A helical minibinder against a cyanobacterial calcium-binding protein

The binder covers a sheet of beta strands on a calcium-binding protein from Cyanophyceae. Phenylalanine, isoleucine and leucine side chains lie exposed on this surface, bordered by loops rich in serine, asparagine and aspartate. The binder, 76 residues long, lays two helices across it.

Target sequence: MAIINGSVFGDVVTGTIGSDSIAAFGGNDYIYGSSGNDLIKGGSGVDTVDYSMLGQPITLGAGGFVGKGLAGADQIVSVNNVIGAIGQFNTIDASTGNSGIVSISVDLSINSLVVNDIPGIGTIGLGVQNFIDVIGTTQADFIAGDFQGNILNGNGGDDFLFGNSGNDLVIGGQGSDIVLGGSGSDTLIGGSGNDFLNGYGFTLGEFDVLEGGSGADVFTLGDANSPYYLDSGYATITDFNYLEGDKIQVTGSASNYGIAFQDLSGGLATDTLIFFGSDLIGVVQDTTNVIPAFDFIAA

Starting binder sequence: MTKKELKRYYNGIKRTRLSYAKYHEDELADIREKYKASGDIEGMEKDIDKANKQYADNEVKMQKVLDVFQMEIKEA

In silico complex, binder last:
Amino acid sequence: MAIINGSVFGDVVTGTIGSDSIAAFGGNDYIYGSSGNDLIKGGSGVDTVDYSMLGQPITLGAGGFVGKGLAGADQIVSVNNVIGAIGQFNTIDASTGNSGIVSISVDLSINSLVVNDIPGIGTIGLGVQNFIDVIGTTQADFIAGDFQGNILNGNGGDDFLFGNSGNDLVIGGQGSDIVLGGSGSDTLIGGSGNDFLNGYGFTLGEFDVLEGGSGADVFTLGDANSPYYLDSGYATITDFNYLEGDKIQVTGSASNYGIAFQDLSGGLATDTLIFFGSDLIGVVQDTTNVIPAFDFIAA
Amino acid sequence: MTKKELKRYYNGIKRTRLSYAKYHEDELADIREKYKASGDIEGMEKDIDKANKQYADNEVKMQKVLDVFQMEIKEA
């Protein structure tokens, strides 16, 4: 174990390949992440830990745990910014540690991680760069992606998830979740609980996949202004179950929509196709048990 | 993203917000129907309060998304 001490001024520090104890103290410090099991204390000031050249993905926990795979694991303390490894699928993973106590607010489009309800501290914010995937706590989380294809998982609690741009996988998990795809062709999974799923990002040619999971879920195919997918795109609803109380939210009256039956999705049974005029807007997979008078709700 | 694209996404989230408001109205109606036969007013009010709190919390979160887009529009 190497012991490395900075000064009261801004320092640039590099660890060894072994386990290190790094104390940067005062000033705005810049610490290059290395292999080994490191303890990294930023101290006062605005401090950065930079894993950009690590060469493998990192996992950042809500309590400052940094998993580096075969390169070891770090604990960071009093650090303001974390830079993930360039070209790697770096993950914010708040599912361990204090997952049953803290909640997170993550917005990857502005490089922001906020951890709430930390015992004895309250709220801490971190800058996070080069992260692409997020796993939440068991508490109510806010998780927003960026322009990349993100994998966002609320885990437990009543979560708010927004894929933003890109072709995202957005998973509510347990609890009653709001699951928004944004633009691009997204896959949304409500999980367990009563979930609200909106895949549509108001761009042309979106092909979204919506899986409610268990519970009474709502699949949106329109709002009060107009139906969604009035072009070549559509939503595929993979597991509609009226016995669980699932509903399809549409624009206006259910009588405005046409229903046809065809095996479009390639499954084991016939699908229900939902039309607004000549526009295919939804495909309810492998079922003909979709009755608009009972299963559609007006937006 | 261009300024035009950012404005389109901003307006799309505002429309999603309206869809979620309707979902909330339907949720309250479903809660009232659940308790209609039993007449359990106290249970009904407890469930309504929980739903209203969840809706208010999620409105704050949708506003956070709108605020980020508004900031990006200014900078574009």
């Amino acid at each position: 174990m190497a012991i490395i001490n900075g000064s009261v001024f801004g320092d640039v520090v590099t660890g060894t390949i072994g386990s290190d104890s790094i104390a940067a103290f005062g000033g705005n410090d810049y610490i290059y992440g290395s292999s080994g099991n490191d303890l990294i204390k930023g101290g006062s000031g605005v401090d950065t830990v930079d894993y950009s050249m690590l060469g493998q993905p990192i996992t950042l926990g809500a309590g400052g745990f940094v998993g580096k795979g075969l390169a070891g694991a770090d604990q960071i303390v009093s650090v303001n910014n974390v830079i993930g490894a360039i070209g790697q699928f770096n993950t914010i993973d708040a599912s361990t540690g204090n997952s049953g106590i803290v909640s997170i607010s993550v917005d990857l489009s502005i490089n922001s991680l906020v951890v709430n309800d930390i015992p004895g501290i309250g709220t801490i914010g971190l800058g996070v760069q080069n992260f692409i995937d997020v796993i939440g706590t068991t508490q109510a989380d806010f998780i927003a992606g960026d322009f990349q294809g993100n994998i966002l998982n609320g885990n437990g609690g009543d979560d708010f998830l927004f894929g933003n741009s890109g072709n995202d996988l957005v998973i509510g998990g347990q609890g009653s979740d709001i699951v928004l795809g944004g633009s691009g062709s997204d896959t949304l999974i409500g999980g367990s609980g009563n979930d609200f799923l909106n895949g549509y990002g108001f761009t042309l040619g979106e092909f979204d996949v919506l899986e409610g999971g268990s519970g009474a879920d709502v699949f949106t195919l329109g709002d009060a202004n107009s139906p969604y997918y009035l072009d070549s795109g559509y939503a595929t609803i993979t597991d509609f179950n009226y016995l669980e109380g699932d509903k399809i939210q549409v624009t206006g009256s259910a009588s405005n929509y046409g229903i046809a039956f065809q095996d479009l999705s390639g499954g084991l049974a016939t699908d229900t196709l939902i039309f607004f005029g000549s526009d295919l807007i939804g495909v309810v997979q492998d079922t003909t048990n979709v009755i608009p008078a009972f299963d559609f709700i007006a937006a | 993203m261009t300024k035009k694209e950012l404005k389109r996404y901003y307006n799309g989230i505002k429309r999603t917000r309206l869809s979620y408001a309707k979902y909330h109205e339907d949720e309250l109606a479903d809660i009232r129907e659940k308790y209609k036969a039993s007449g359990d007013i106290e249970g009904m009010e407890k469930d309504i309060d929980k739903a209203n709190k969840q809706y208010a919390d999620n409105e704050v979160k949708m506003q956070k998304v709108l605020d980020v887009f508004q900031m990006e529009i200014k900078e574009a």

All structures and outcomes here are a structural model's predictions, plausible but untested by experiment. Each mutant is compared with the parent sequence, meaning the best design up to that point.

The first mutant has phenylalanine in place of Met62, which lies on the binder's second helix against target Phe160 and Ile178. It outperforms the start in silico by a wide margin and becomes the parent sequence. The ring meets the same residues, so the gain probably comes from a broader, more rigid side chain fitting this hydrophobic patch.

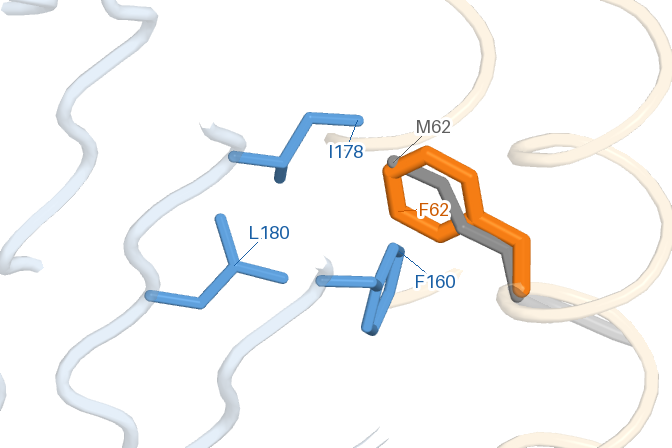
Phenylalanine (orange) in place of Met62 (gray), with target Phe160, Ile178 and Leu180 (blue). Each close-up shows one of several predicted models, with close polar atoms joined by dashes; the text goes by what most predictions agree on, which may be fewer bonds.

One turn along, phenylalanine goes in place of Val65, which nestles among target Phe142, Phe160 and Phe162. The calculation strongly disfavors this mutant, and valine stays. No reliable bound arrangement emerges, perhaps because a space already lined with rings has no room for another.

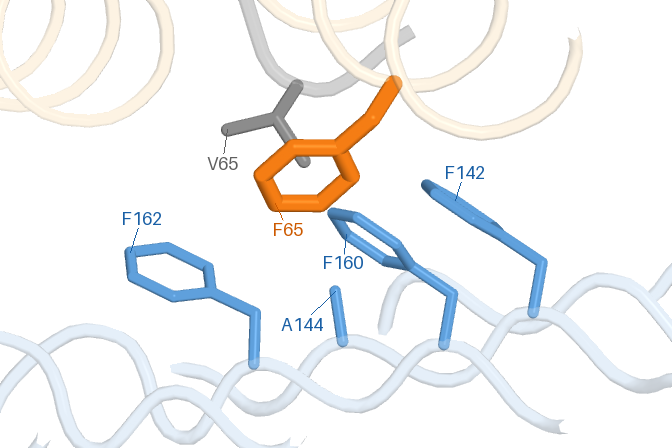
Phenylalanine in place of Val65, with target Phe142, Phe160 and Phe162.

Next comes threonine in place of Asn58, a second-helix residue resting on target Ile178. The mutant is predicted to bind more weakly and is set aside. Threonine touches target Phe160 instead, and its short, branched side chain may reach Ile178 poorly.

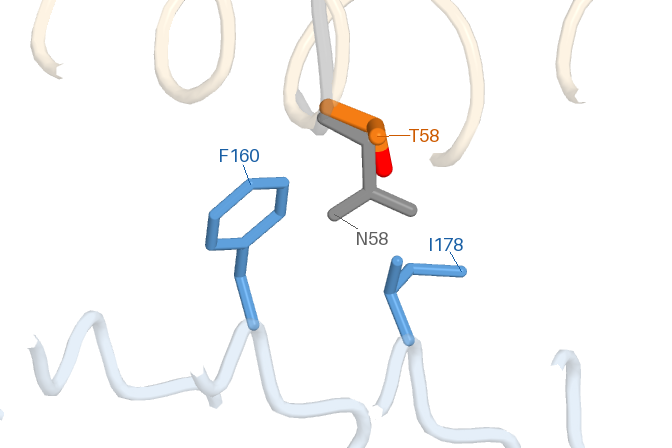
Threonine in place of Asn58, with target Phe160 and Ile178.

On the first helix, tryptophan is tried in place of Thr16, which contacts target Leu180 and hydrogen-bonds to Asn198. It underperforms badly in silico, so threonine remains. The model cannot place the binder with confidence; the bulky indole likely crowds the site and sacrifices the hydrogen bond.

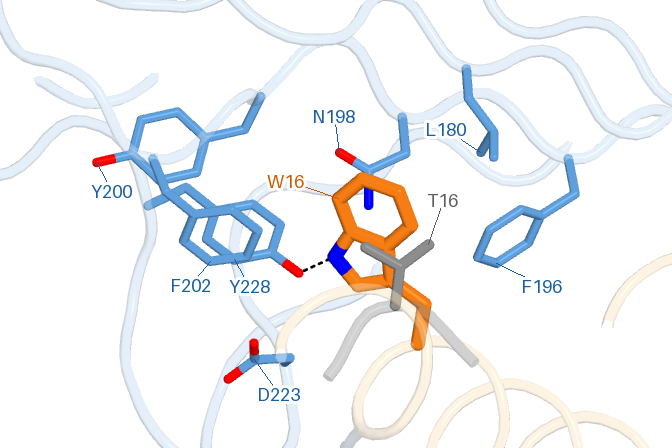
Tryptophan in place of Thr16, with target Leu180, Phe196 and Asn198.

Valine in place of Ile13 shortens a first-helix side chain that leans on target Phe162. Predicted binding is essentially unchanged, and the parent sequence stands. Valine still reaches the ring, which suggests that isoleucine's extra carbon adds little.

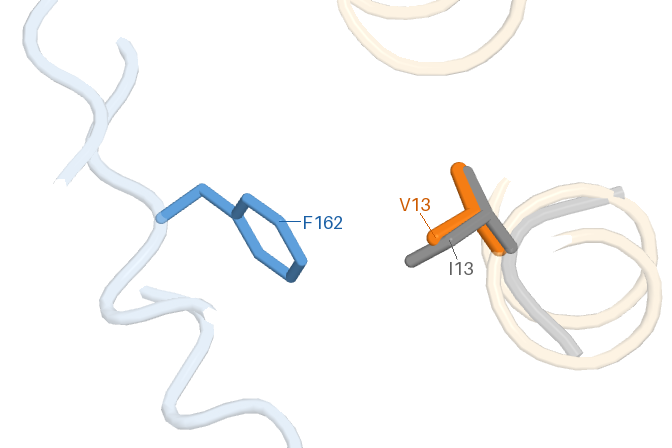
Valine in place of Ile13, with target Phe162.

A double mutant carries leucine in place of Lys22 and isoleucine in place of Phe62. The first-helix lysine hydrogen-bonds to the backbone of target Ala298 and touches Ala299, while the phenylalanine covers target Phe160 and Ile178. The pair is heavily disfavored by the calculation and is dropped. It yields no dependable pose, and losing either the lysine's bond or the aromatic packing could be responsible.

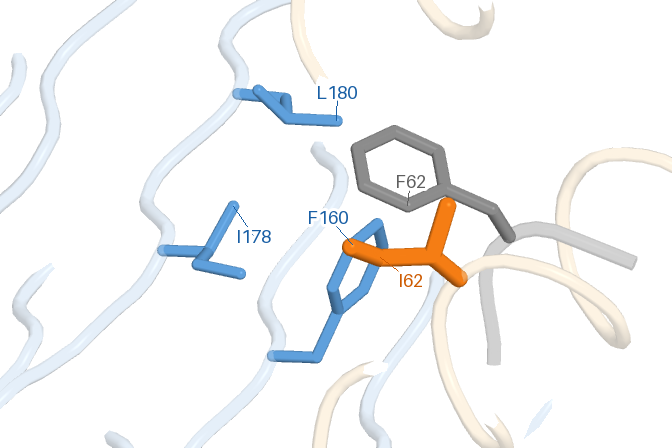
Isoleucine in place of Phe62, with target Phe160, Ile178 and Leu180.

Glutamate in place of Tyr9 alters a first-helix position lying against the target's loop residues Ser183 and Gly201. This mutant is predicted to bind more tightly and becomes the parent sequence. Glutamate hydrogen-bonds to Ser183, and this polar rim may suit a flexible polar side chain better than a ring.

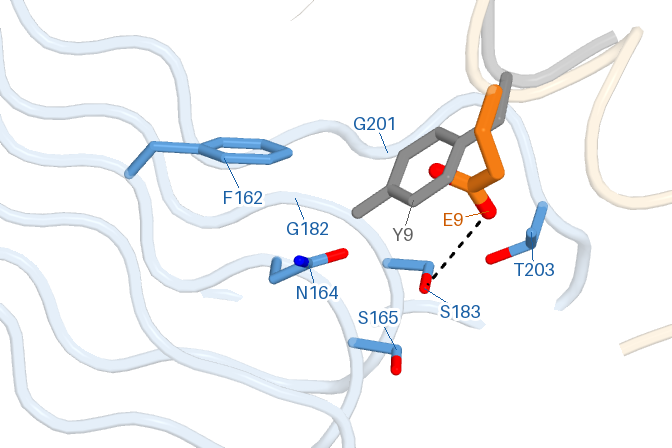
Glutamate in place of Tyr9, with target Ser183, Gly201 and Thr203.

Another mutant combines alanine in place of Glu9 with lysine in place of Thr16. The glutamate bonds to target Ser183, and the threonine engages target Leu180 and Asn198. Predicted binding is far weaker, and neither mutation is kept. The binder finds no convincing position. Alanine cannot make the serine bond, and lysine may bury a charge in a tight site, but their effects cannot be separated.

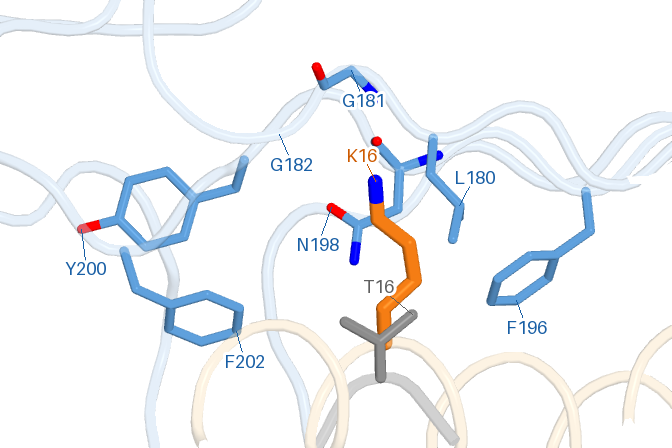
Lysine in place of Thr16, laid onto the parent's pose, with target Leu180, Phe196 and Asn198.

Tyrosine now goes in place of both Arg15 and Asn58. The first-helix arginine lies along target Phe202 and Asn225, forms a salt bridge with Asp223 and hydrogen-bonds to Ser226; the asparagine touches target Ile178. The calculation has no clear preference, so the parent sequence is retained. Tyr15 keeps only the packing against Asp223 and Asn225. Tyr58 spreads over target Asp158, Asp159, Phe160 and Ile178 and bonds to the backbones of Asp159 and Ser176. Elsewhere, binder Gln54 gains a bond to target Asp158, while binder Lys22 loses its backbone bond and Phe62 a contact with target Leu180. Gains and losses may cancel.

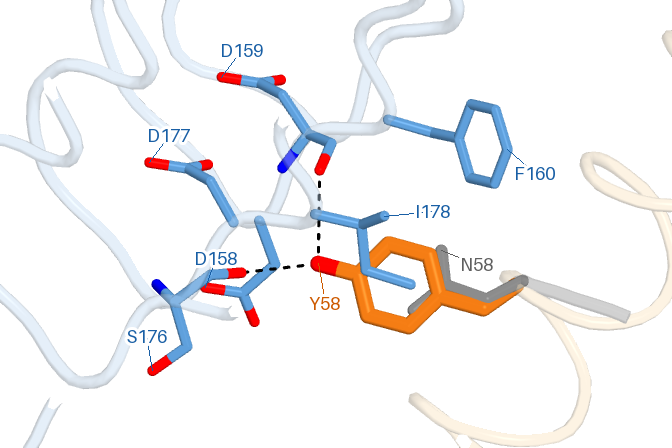
Tyrosine in place of Asn58, with target Asp158, Asp159, Phe160, Ser176 and Ile178.

Arginine is tried in place of Ser19, a first-helix residue whose backbone hydrogen-bonds to target Gln249. The mutant greatly underperforms in silico, and serine stays. Its placement on the target is uncertain. A backbone bond implies a close approach, which probably leaves little space for arginine.

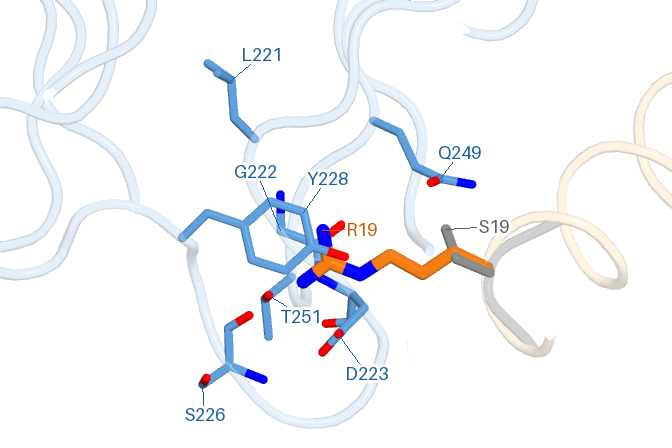
Arginine in place of Ser19, laid onto the parent's pose, with target Asp223, Tyr228 and Gln249.

The next mutant has tyrosine in place of Glu9, the partner of target Ser183, and serine in place of Gly12, which grazes target Phe202 from the first helix. It is predicted to bind much more weakly and is discarded. Tyrosine touches Ser183 without the hydrogen bond, serine presses on Phe202, and binder Phe62 leaves target Leu180. Tyrosine alone carries a smaller penalty in the earlier comparison, so serine probably adds to the loss, perhaps by holding the helix away.

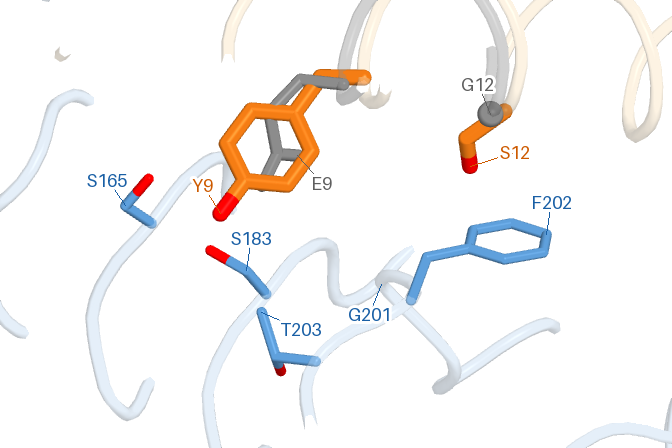
Tyrosine in place of Glu9 and serine in place of Gly12, with target Ser183 and Phe202.

Near the end of the second helix, threonine goes in place of Glu72, which only brushes target Ser109. Mutant and parent perform alike in silico, and glutamate remains. Threonine makes no lasting contact, as might be expected at the fringe of the interface.

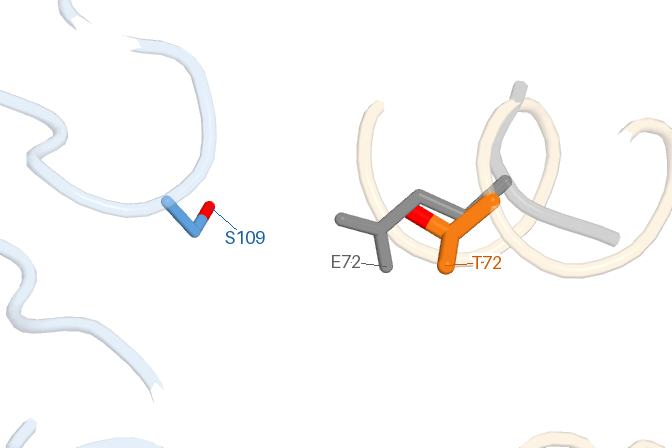
Threonine in place of Glu72, with target Ser109.

Arginine in place of Gln54 changes a second-helix residue that touches target Asp158 and hydrogen-bonds to the backbone of Ser176. The calculation favors this mutation, and it joins the parent sequence. Arginine lies against both residues and forms a salt bridge with Asp158, the likely source of the gain. Binder Tyr23 also acquires a bond to the backbone of target Asn194, although binder Phe62 loses touch with target Leu180.

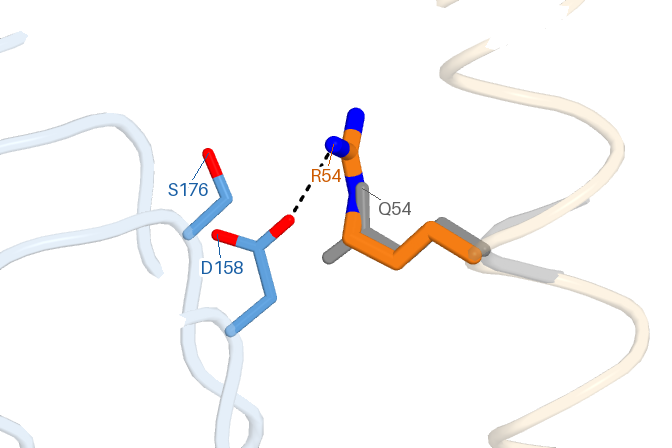
Arginine in place of Gln54, with target Asp158 and Ser176.

Glutamine in place of Glu9 is then paired with methionine in place of Ile13. The old residues contact target Ser183 and Phe162, respectively. Tighter binding is predicted, and both mutations are carried forward. Glutamine bonds to the backbone of target Gly201, and methionine spans target Phe162 and Leu180, while binder Asn58 gives up a contact with target Phe160. The new bond, the longer hydrophobic reach or both could explain the result.

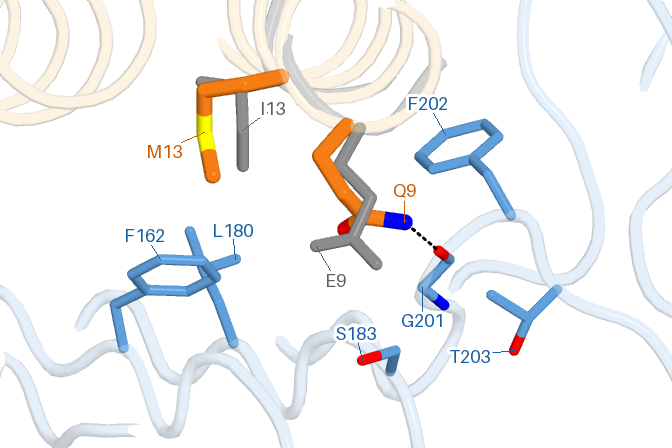
Glutamine in place of Glu9 and methionine in place of Ile13, with target Phe162, Leu180 and Gly201.

Tryptophan goes in place of Asp26, which skims target Ile297 and Ala298 from the first helix. Predicted binding hardly moves, and the mutation is not adopted. The indole rests on target Lys247 and Ile297, and binder Ser19 gains a bond to target Gln249. Binder Lys22 and Tyr23 lose their bonds to the target backbone, possibly offsetting those additions.

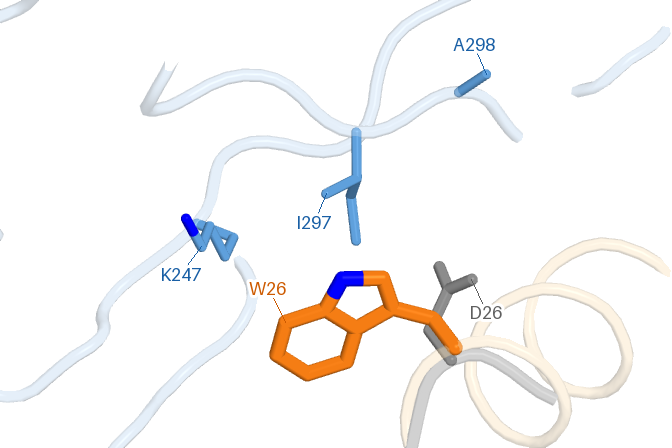
Tryptophan in place of Asp26, with target Lys247, Ile297 and Ala298.

Glutamine in place of Arg15 revisits the residue that engages target Phe202, Asp223, Asn225 and Ser226. The calculation rates it about level with the parent sequence, which is kept. Glutamine touches Asp223 and Asn225 without the salt bridge or hydrogen bond, so those interactions may contribute little overall.

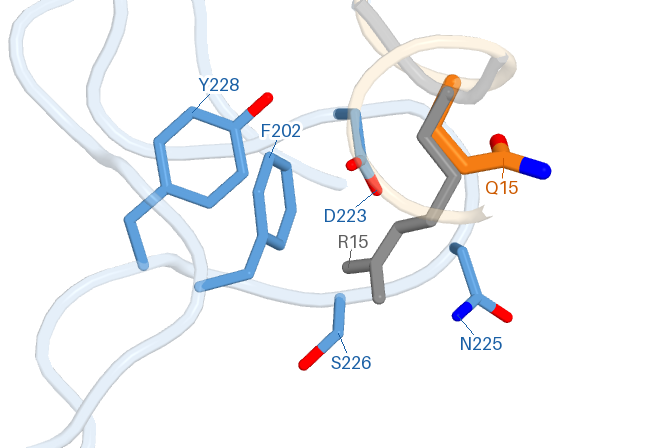
Glutamine in place of Arg15, with target Phe202, Asp223, Asn225 and Ser226.

The best design of the series carries Gln9, Met13, Arg54 and Phe62, and it is predicted to bind far more tightly than the start.

Final binder sequence: MTKKELKRQYNGMKRTRLSYAKYHEDELADIREKYKASGDIEGMEKDIDKANKRYADNEVKFQKVLDVFQMEIKEA

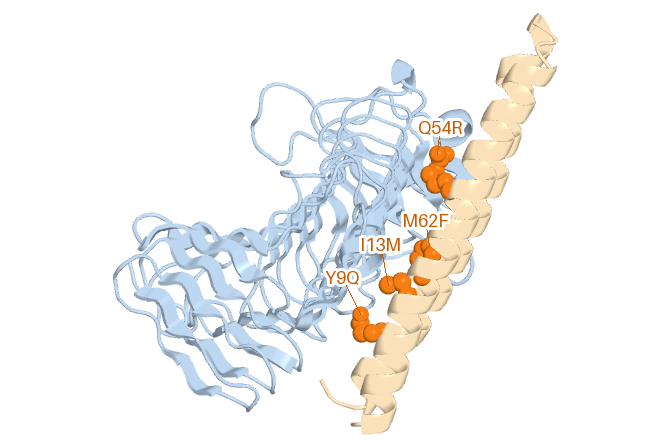
The final complex, with the target pale blue, the binder pale orange and side chains that differ from the start as orange spheres.

The predictions favor a binder that covers this target's hydrophobic strands with side chains of matching size: an aromatic ring at position 62, a compact valine at 65 and an aliphatic residue or methionine at 13. Binder Tyr20, Tyr23 and Phe69 extend that cover, although no mutant tests them. At the rim, the calculation favors arginine at 54, opposite target Asp158, and a flexible hydrogen-bonding residue at 9, either glutamate or glutamine paired with Met13. Positions 15, 26 and 72 tolerate the changes tried without clear benefit. The predictions argue against threonine at 58 and, above all, against bulk where the helices seem to lie close to the target, at Thr16, Ser19, Val65 and probably Gly12.